# Reading an antibody interface on an iron-only hydrogenase system regulator

The binder covers a helix of the target that displays a tyrosine, a methionine and several charged side chains, along with neighbouring strands and loops. The target is an iron-only hydrogenase system regulator from Marinifilaceae, possibly just one domain of it. Every structure and outcome here is a computed prediction, not a laboratory measurement.

Target sequence: METSAIWIFGVLIHDKEKEDGCVQKILVRYADSIKTRLDLFNVEHWEGHPHGLLLIQVIGSEEEMDLFEKEIYMIEGVEIQHMMFEP

Starting antibody Fv: VH: EVQLVESGGDLVKPGGSLKLSCAASRFTFSDAKMSWVRQTPDKRLEWVATISSGGGDTYYPDSVKGRFTISRDNAKNTLYLQMSSLRSEDTAMYYCARWNQDLLLYWGQGTSVTVSS VL: DVVMTQTPLSLPVSLGDQASISCRSSQSLLQSDGRNYLHWYLQKPGQSPKVLMYKASWQQSGVSDRFSGSGSGTDFTLKISRVEAEDLGVYFCSQTINSRATFGAGTKLELK

Here is the predicted structure of the unmutated complex.
Amino acid sequence: METSAIWIFGVLIHDKEKEDGCVQKILVRYADSIKTRLDLFNVEHWEGHPHGLLLIQVIGSEEEMDLFEKEIYMIEGVEIQHMMFEP
Amino acid sequence: EVQLVESGGDLVKPGGSLKLSCAASRFTFSDAKMSWVRQTPDKRLEWVATISSGGGDTYYPDSVKGRFTISRDNAKNTLYLQMSSLRSEDTAMYYCARWNQDLLLYWGQGTSVTVSS
Amino acid sequence: DVVMTQTPLSLPVSLGDQASISCRSSQSLLQSDGRNYLHWYLQKPGQSPKVLMYKASWQQSGVSDRFSGSGSGTDFTLKISRVEAEDLGVYFCSQTINSRATFGAGTKLELK
């Protein structure tokens, strides 16, 4: 029986100009691994800036998910965190 | 291409005061958590202050708490460090640094402060 | 305060040697998000510190694959598989819990 963890990523986009579509480019590369994507718009206005939040369920190895998070972590105007549920 | 340029370092006597500035450009300054980190003559690094992007939260180690005040002017893209009751152990190169989430990622070139009689 | 203990403080090497630097924290750096808030910097003469590794094992862009970071909790290691002249300088480990930071004392990597 194959077991795999359930990964949920929260991606907060707080500077759309700096982000400049970089998150979407990464999501396209991981498209086969993304099970569910929920886009929340205008979630919070911190200091007058609109914020977007992506909730992304990803299926894959711990190594693949580690790389996914790393690629997004360094994008300007973005924050990323995850929840992981063990099988 | 984040750019951080510190200024205001000087020679001061013990007990004196000094205000450092850091001019920030090529990023949205008002979105960034900022810090000052100093490097003493023995090359040790010591964090001295953090300020939230909006300026509402500040953090200090015990070594400078009550003597140093970090502040920011988001309209001028400038970070400040007001230092008072200066001691010889405050002699250091003072760096302005920008956080990326939980990482001090971008550092300026520093401004030198010497506290000596 | 989180105390960071770095060993050795001086590491003389010949070019091509493998090098290993240890960093130990007084409390666990493994946070609730499953990541270790432990980072490595390299400072070359006349420069400010530059991020080399972050989150213990993540390599900064442009850093050679000769560098690797490992460890979790309180014990961390930076390894250089083959030292080159451009690697010489002072290496610092650092933690960044709760918008604060503390640094190890530094390890000077220098030629024998």
């Amino acid at each position: 029986m194959e077991t795999s963890a359930i990964w949920i990523f929260g991606v907060l986009i707080h500077d759309k100009e700096k982000e400049d579509g970089c998150v979407q480019k990464i999501l396209v590369r991981y498209a086969d691994s993304i099970k569910t994507r929920l886009d929340l718009f205008n979630v919070e206005h911190w200091e007058g800036h609109p914020h977007g939040l992506l909730l992304i369920q990803v299926i894959g190895s711990e190594e693949e998910m580690d790389l996914f998070e790393k690629e997004i972590y360094m994008i300007e105007g973005v924050e990323i965190q995850h929840m992981m549920f063990e099988p | 291409e984040v750019q951080l340029v510190e200024s205001g370092g000087d020679l001061v006597k013990p007990g004196g005061s000094l205000k450092l500035s850091c001019a920030a450009s090529r990023f949205t300054f008002s979105d960034a958590k900022m810090s000052w980190v100093r490097q003493t003559p023995d090359k040790r690094l010591e964090w001295v202050a953090t300020i939230s992007s909006g300026g509402g939260d500040t953090y200090y180690p015990d070594s400078v708490k009550g003597r140093f005040t970090i502040s920011r002017d988001n309209a001028k893209n400038t970070l400040y460090l007001q230092m008072s009751s200066l001691r010889s152990e405050d002699t250091a190169m003072y760096y302005c640094a920008r956080w990326n989430q939980d990482l001090l990622l971008y550092w300026g070139q520093g401004t030198s402060v010497t506290v000596s009689s | 305060d989180v105390v960071m203990t770095q060993t050795p403080l001086s590491l003389p090497v010949s070019l091509g040697d493998q090098a290993s630097i240890s960093c130990r924290s007084s409390q666990s750096l493994l946070q609730s998000d499953g990541r270790n808030y432990l980072h490595w910097y390299l400072q070359k003469p006349g420069q400010s510190p530059k991020v080399l590794m972050y989150k213990a094992s993540w390599q900064q862009s442009g850093v050679s694959d000769r560098f690797s970071g490992s460890g979790s909790g309180t014990d961390f290691t930076l390894k250089i598989s083959r030292v080159e002249a451009e690697d010489l300088g002072v290496y610092f480990c650092s933690q960044t819990i709760n918008s604060r930071a503390t640094f190890g004392a530094g390890t000077k990597l220098e030629l024998k």

Binder residues are marked HC (heavy chain) or LC (light chain) and numbered sequentially along each chain. Unmarked residues belong to the target. Each trial edits the reference, the best design so far, and is compared with it.

## The helix and its flanking loops

With HC R26I and HC N100H, is the binder predicted to become less sticky toward the target? No, it becomes stickier. In CDR-H3, histidine keeps the asparagine's hydrogen bonds to Y73 and adds packing against Y73 and M74, plausibly because its ring offers more surface. In CDR-H1, HC I26 gains a backbone hydrogen bond to K18 where arginine had no steady contact. Either edit could help, and both enter the reference.

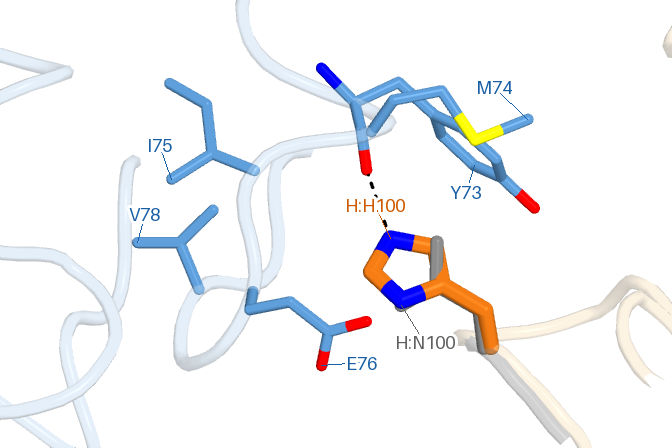
HC N100H beside target Y73, M74 and E76, with the old side chain gray, the new one orange and target residues blue. Here and below, any dashes link polar atoms that lie close in one sampled model; the description keeps to bonds found in a majority of the models.

What consequence do HC H100N and LC W58M have for binding? Predicted binding becomes far weaker. The variant has no reliable pose, so its contacts are unknown. The edits remove the histidine ring and a CDR-L2 tryptophan that hydrogen-bonds to D66 and lies across D66, E69, K70 and Y73. A slender methionine probably cannot cover that much helix.

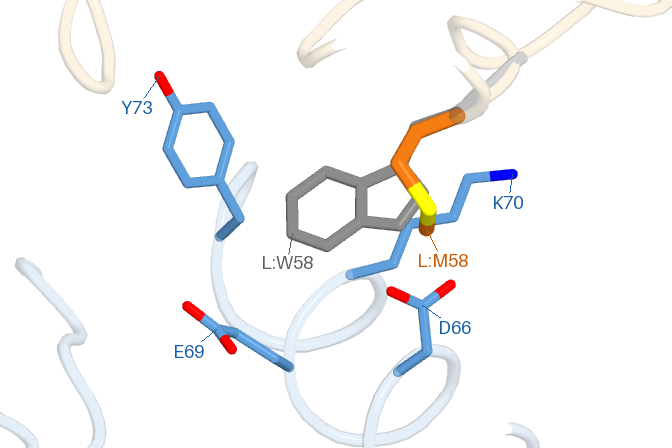
LC W58M laid onto the earlier design's pose, with target D66, E69, K70 and Y73.

Is the variant with HC L103I, LC D33L and LC Y54L worse at binding than the reference? Yes, it is predicted to be worse. Framework residue LC Y54 rests on Y73 and M74, whereas leucine reaches only M74. HC I103 merely grazes Y73, and HC H100 and HC L105 lose their packing on M74. Thinner coverage here may outweigh the new contact between LC L33, in CDR-L1, and Q81.

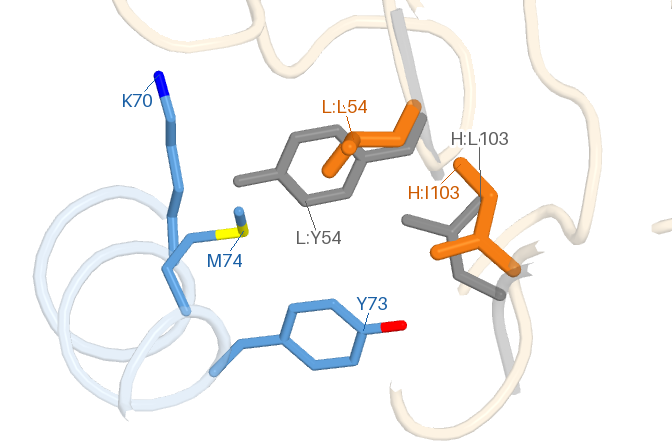
LC Y54L and HC L103I near target K70, Y73 and M74.

Do HC D31Y, HC G56S and LC R35H confer improved recognition of the target? Yes, predicted recognition improves. In CDR-H1, tyrosine replaces a negative charge close to the acidic D15, packs against D15, E47 and H49, and hydrogen-bonds to H49. Relief of repulsion is a plausible benefit, though the edits cannot be separated.

LC H35 trades arginine's salt bridges to D66 and E69, and its packing on H82, for a hydrogen bond and packing with E69. In CDR-H2, HC S56 makes no steady contact, but HC S53 gains a hydrogen bond to E47. All three edits join the reference.

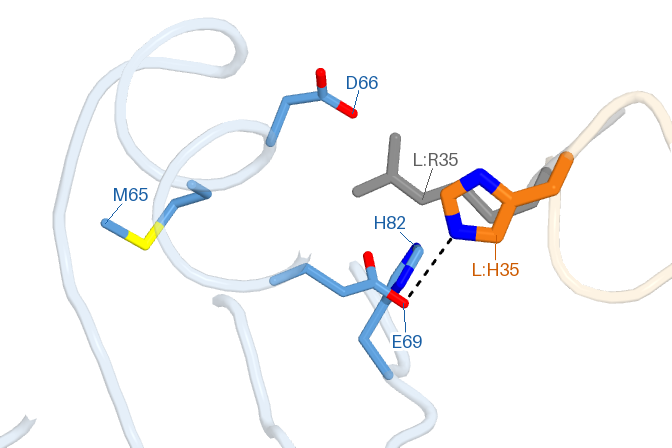
LC R35H with target D66, E69 and H82.

## The helix face around Y73

With LC K55H and LC W58D, is the binder expected to become less sticky? Yes, far less sticky. LC H55 rests on Y73 as lysine did, but LC D58 contacts only K70, and LC Q59 loses its backbone hydrogen bond to that residue. The aspartate's new salt bridge to K70 seems a poor substitute for a broad ring, and it brings negative charge toward D66 and E69.

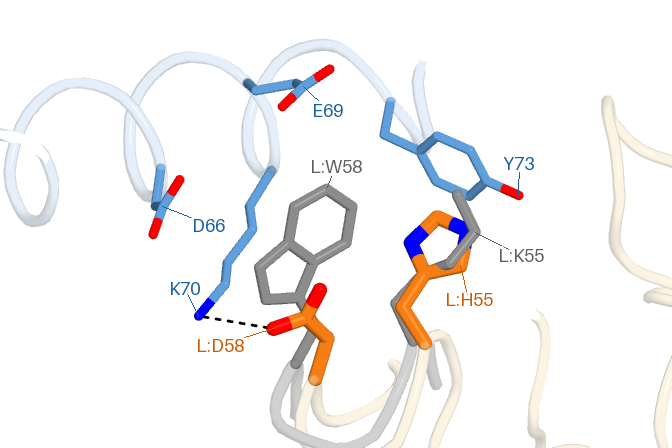
LC W58D and LC K55H facing target D66, E69, K70 and Y73.

What do HC L103R, HC Y106R and LC W58R do to binding? Predicted binding becomes much weaker. No dependable pose emerges. The two original CDR-H3 residues only skim the target, so losing the tryptophan is the likelier cause. Arginine might seem suited to D66 and E69, but this patch also holds the positive K70.

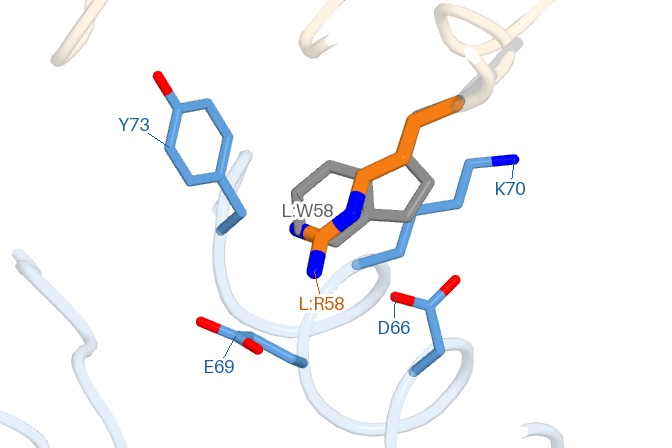
LC W58R placed on the earlier design's pose, beside target D66, E69, K70 and Y73.

Does the variant with HC D102L, LC Y54Q and LC K55L bind worse than the reference? Yes, the prediction is far worse. Leucine loses the hydrogen bonds from HC D102 to Y73, and HC H100 loses its packing and a backbone hydrogen bond. Both LC replacements keep their packing, LC Q54 adds a hydrogen bond to Y73, and HC Y106 gains one to E76. These apparently cannot offset a loosened CDR-H3.

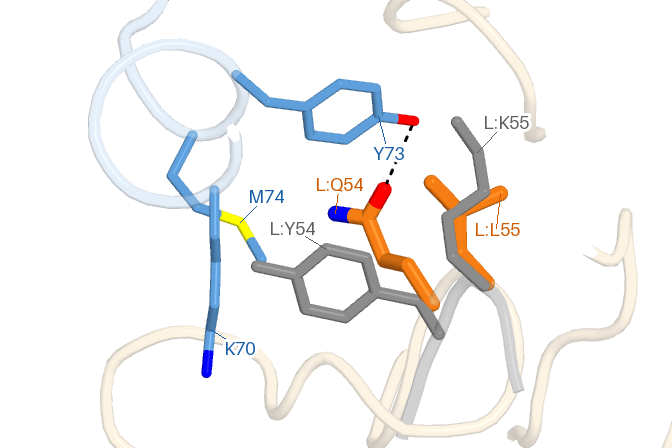
LC Y54Q and LC K55L around target K70, Y73 and M74.

## The patch around D15, E47 and H49

Do HC S30P and HC Y31R improve recognition? No, predicted recognition worsens. Proline brushes E47 much as serine did. Arginine forms a salt bridge with E47 and engages H14, but gives up tyrosine's contacts with D15 and H49. The hydrogen bonds from HC S53 to E47 and HC Q101 to I80 also disappear. Opposite charge alone does not seem to be enough here.

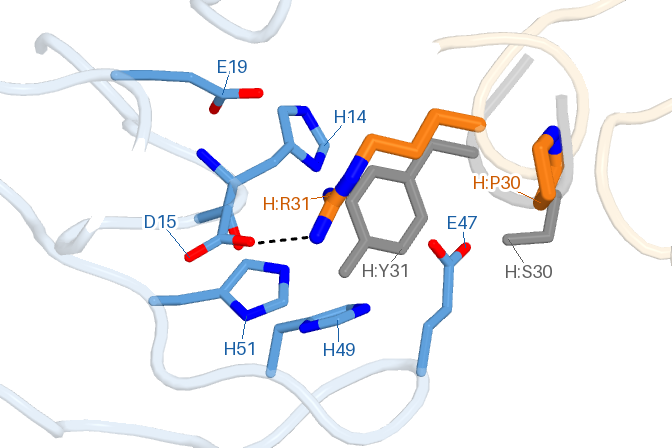
HC Y31R and HC S30P near target H14, D15, E47 and H49.

With HC S30G, HC Y31R and HC D102L, is the binder predicted to become less sticky? Yes, it is less sticky. Glycine loses the light touch on E47. Arginine again reaches H14 and this time packs on H49, but forms no salt bridge. HC L102 holds Y73 only through its backbone, while HC I26, HC T28 and HC S53 lose hydrogen bonds to K18, D15 and E47. Tyrosine may seat this edge better, although arginine never appears alone.

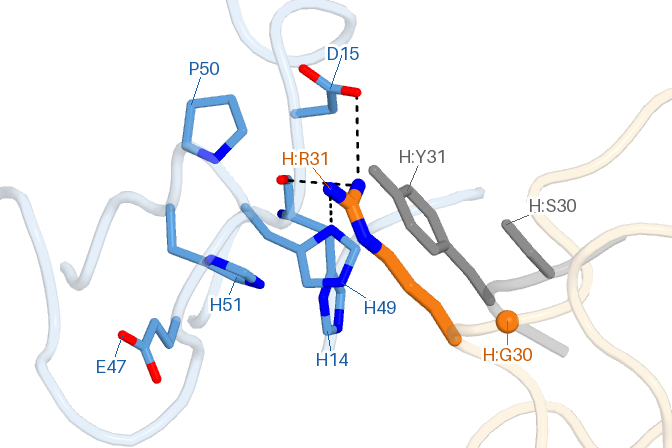
HC Y31R and HC S30G with target H14, D15, E47 and H49.

## Where the two chains meet the helix

What consequence do HC H100N and LC Q59R have for binding? Binding is predicted to become weaker. LC R59 preserves the backbone hydrogen bond to K70. HC N100 keeps its hydrogen bonds to Y73 but no longer packs on Y73 or M74, and HC S53 releases E47. Together with the first trial, this suggests that the histidine ring contributes.

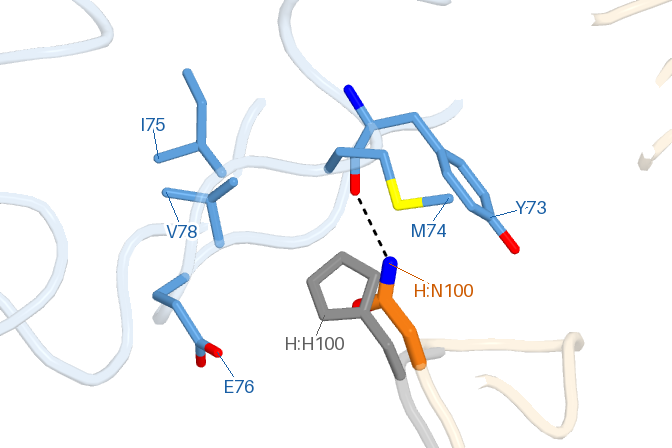
HC H100N next to target Y73, M74 and E76.

Is the variant with HC D102E and LC Y54G a worse binder than the reference? Yes, it is modelled as far worse. Glutamate keeps the charge but loses the hydrogen bonds to Y73, perhaps because it is too long. Glycine removes the ring resting on Y73 and M74. Although LC Q60 now packs on M74, HC H100 loses that contact, and HC Q101 lets go of the Y73 backbone.

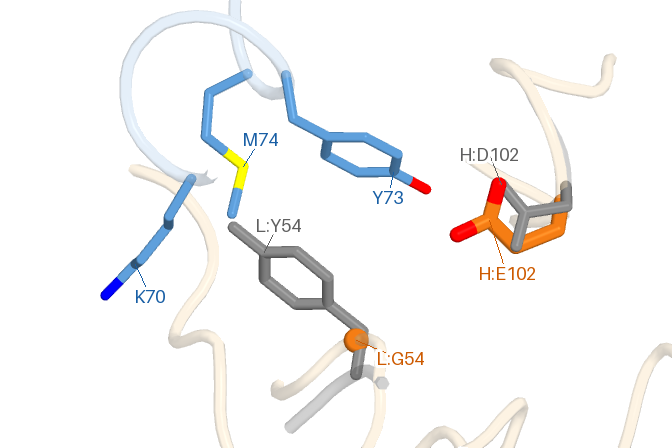
LC Y54G and HC D102E beside target K70, Y73 and M74.

Do HC F27S, HC D102F and HC L105V confer better recognition? No, it worsens in the prediction. Phenylalanine cannot make aspartate's side-chain hydrogen bond to Y73. Valine still packs on M74, now joined by HC L103. HC S27 is as peripheral as the residue it replaces, yet nearby contacts with K18, D15 and H49 are lost, suggesting that HC F27 supports the shape of CDR-H1.

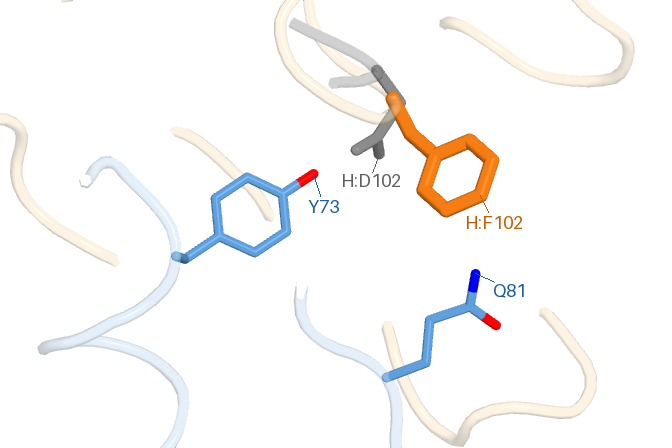
HC D102F with target Y73 and Q81.

With HC L105A, LC S57P and LC W58F, is the binder expected to become less sticky? Yes, far less. The variant finds no convincing pose. Alanine shortens a side chain that packs on M74, and phenylalanine lacks tryptophan's breadth and hydrogen-bond donor. LC S57 has no steady target contact, but proline could distort CDR-L2. Any of these might be responsible.

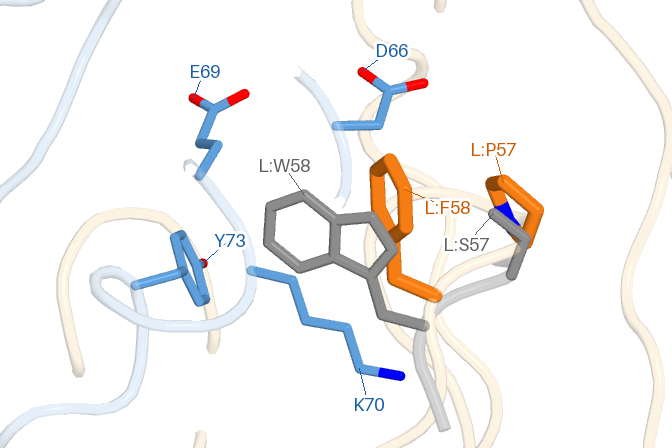
LC W58F and LC S57P with target D66, E69, K70 and Y73.

How do HC L103W and LC Q60L affect binding? Predicted binding becomes far weaker. Tryptophan packs against Y73 and hydrogen-bonds to it, where leucine made only glancing contact. LC L60 grazes M74 as glutamine did. HC Y106 gains a hydrogen bond to E76, while HC I26 and HC T28 lose theirs to K18 and D15. The bulky ring may shift the binder, but the contacts do not explain so large a drop.

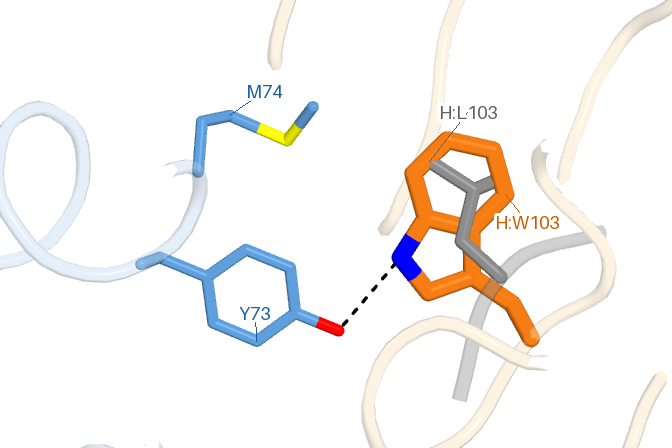
HC L103W near target Y73 and M74.

Is the variant with HC D102S and HC L105R worse at binding than the reference? Yes, it is predicted to be worse. Serine preserves the hydrogen bonds to Y73, and arginine still packs on M74. HC L103 and HC Y106 gain contacts, but HC H100 loses its backbone hydrogen bond to Y73. Placing a charge beside the nonpolar M74 may be costly, though the contacts leave the cause unclear.

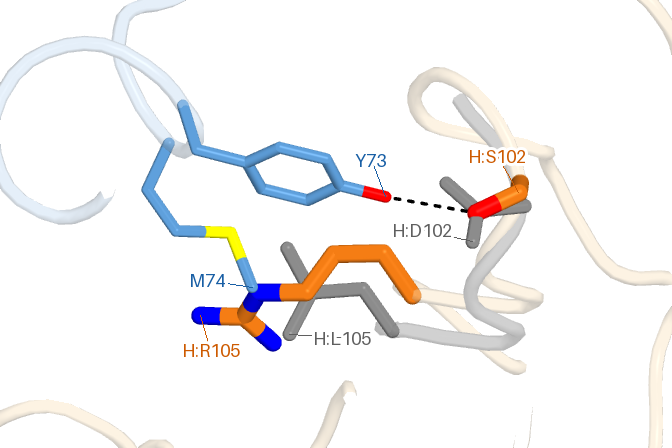
HC D102S and HC L105R by target Y73 and M74.

Do HC S53K, LC D33N and LC W58F improve recognition of the target? No, predicted recognition is much worse. HC K53 swaps serine's hydrogen bond to E47 for a salt bridge with E79. LC N33 gains a backbone hydrogen bond to H82, and LC K55 pairs with E69. Phenylalanine, however, covers only D66 and K70 and cannot hydrogen-bond to D66. New polar contacts again appear unable to replace the tryptophan.

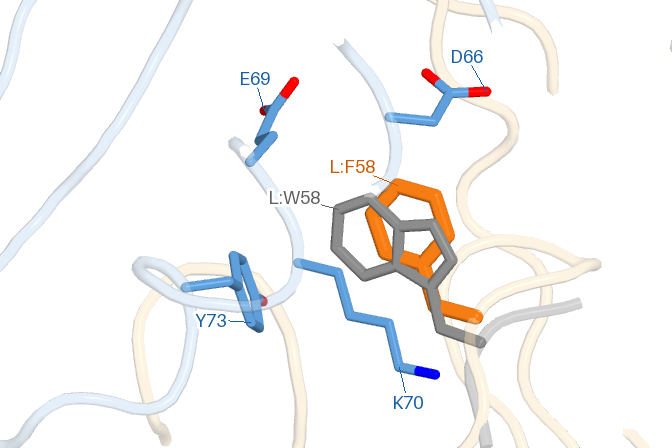
LC W58F against target D66, E69, K70 and Y73.

## The whole interface

The best design comes from the fourth trial and carries HC R26I, HC D31Y, HC G56S, HC N100H and LC R35H. Its predicted binding is far better than that of the start, with moderate confidence in the modelled interface.

Final sequence: VH: EVQLVESGGDLVKPGGSLKLSCAASIFTFSYAKMSWVRQTPDKRLEWVATISSGGSDTYYPDSVKGRFTISRDNAKNTLYLQMSSLRSEDTAMYYCARWHQDLLLYWGQGTSVTVSS VL: DVVMTQTPLSLPVSLGDQASISCRSSQSLLQSDGHNYLHWYLQKPGQSPKVLMYKASWQQSGVSDRFSGSGSGTDFTLKISRVEAEDLGVYFCSQTINSRATFGAGTKLELK

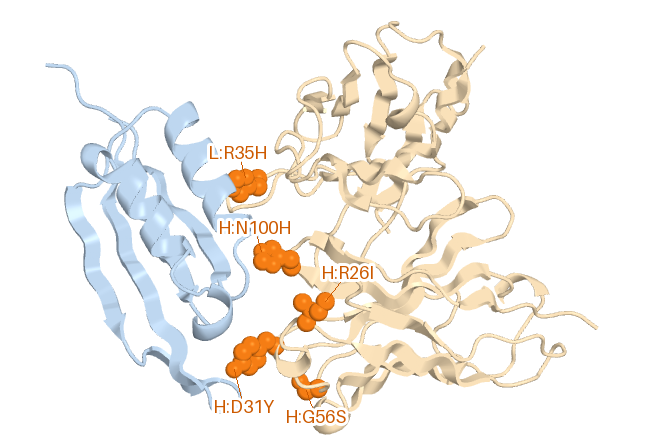
The final complex, with the target pale blue, the binder pale orange and side chains that differ from the start as orange spheres.

The predictions favor broad coverage of the helix. Tryptophan at LC 58 spans D66, E69, K70 and Y73, and every variant that replaces it fares far worse, though always alongside other edits. Around Y73 and M74, the preferred set is rings at HC 100 and LC 54, leucine at HC 105, and a short, hydrogen-bonding aspartate at HC 102. HC Q101 adds hydrogen bonds to the target backbone, and HC R98 pairs with E76.

At the edges, the predictions favor a neutral, polar ring at HC 31 against D15, E47 and H49, and accommodate histidine at LC 35 beside E69. They argue against negative charge near D15, extra bulk at HC 103, thinner packing on Y73 and M74, and trading a well-seated aromatic ring for a salt bridge.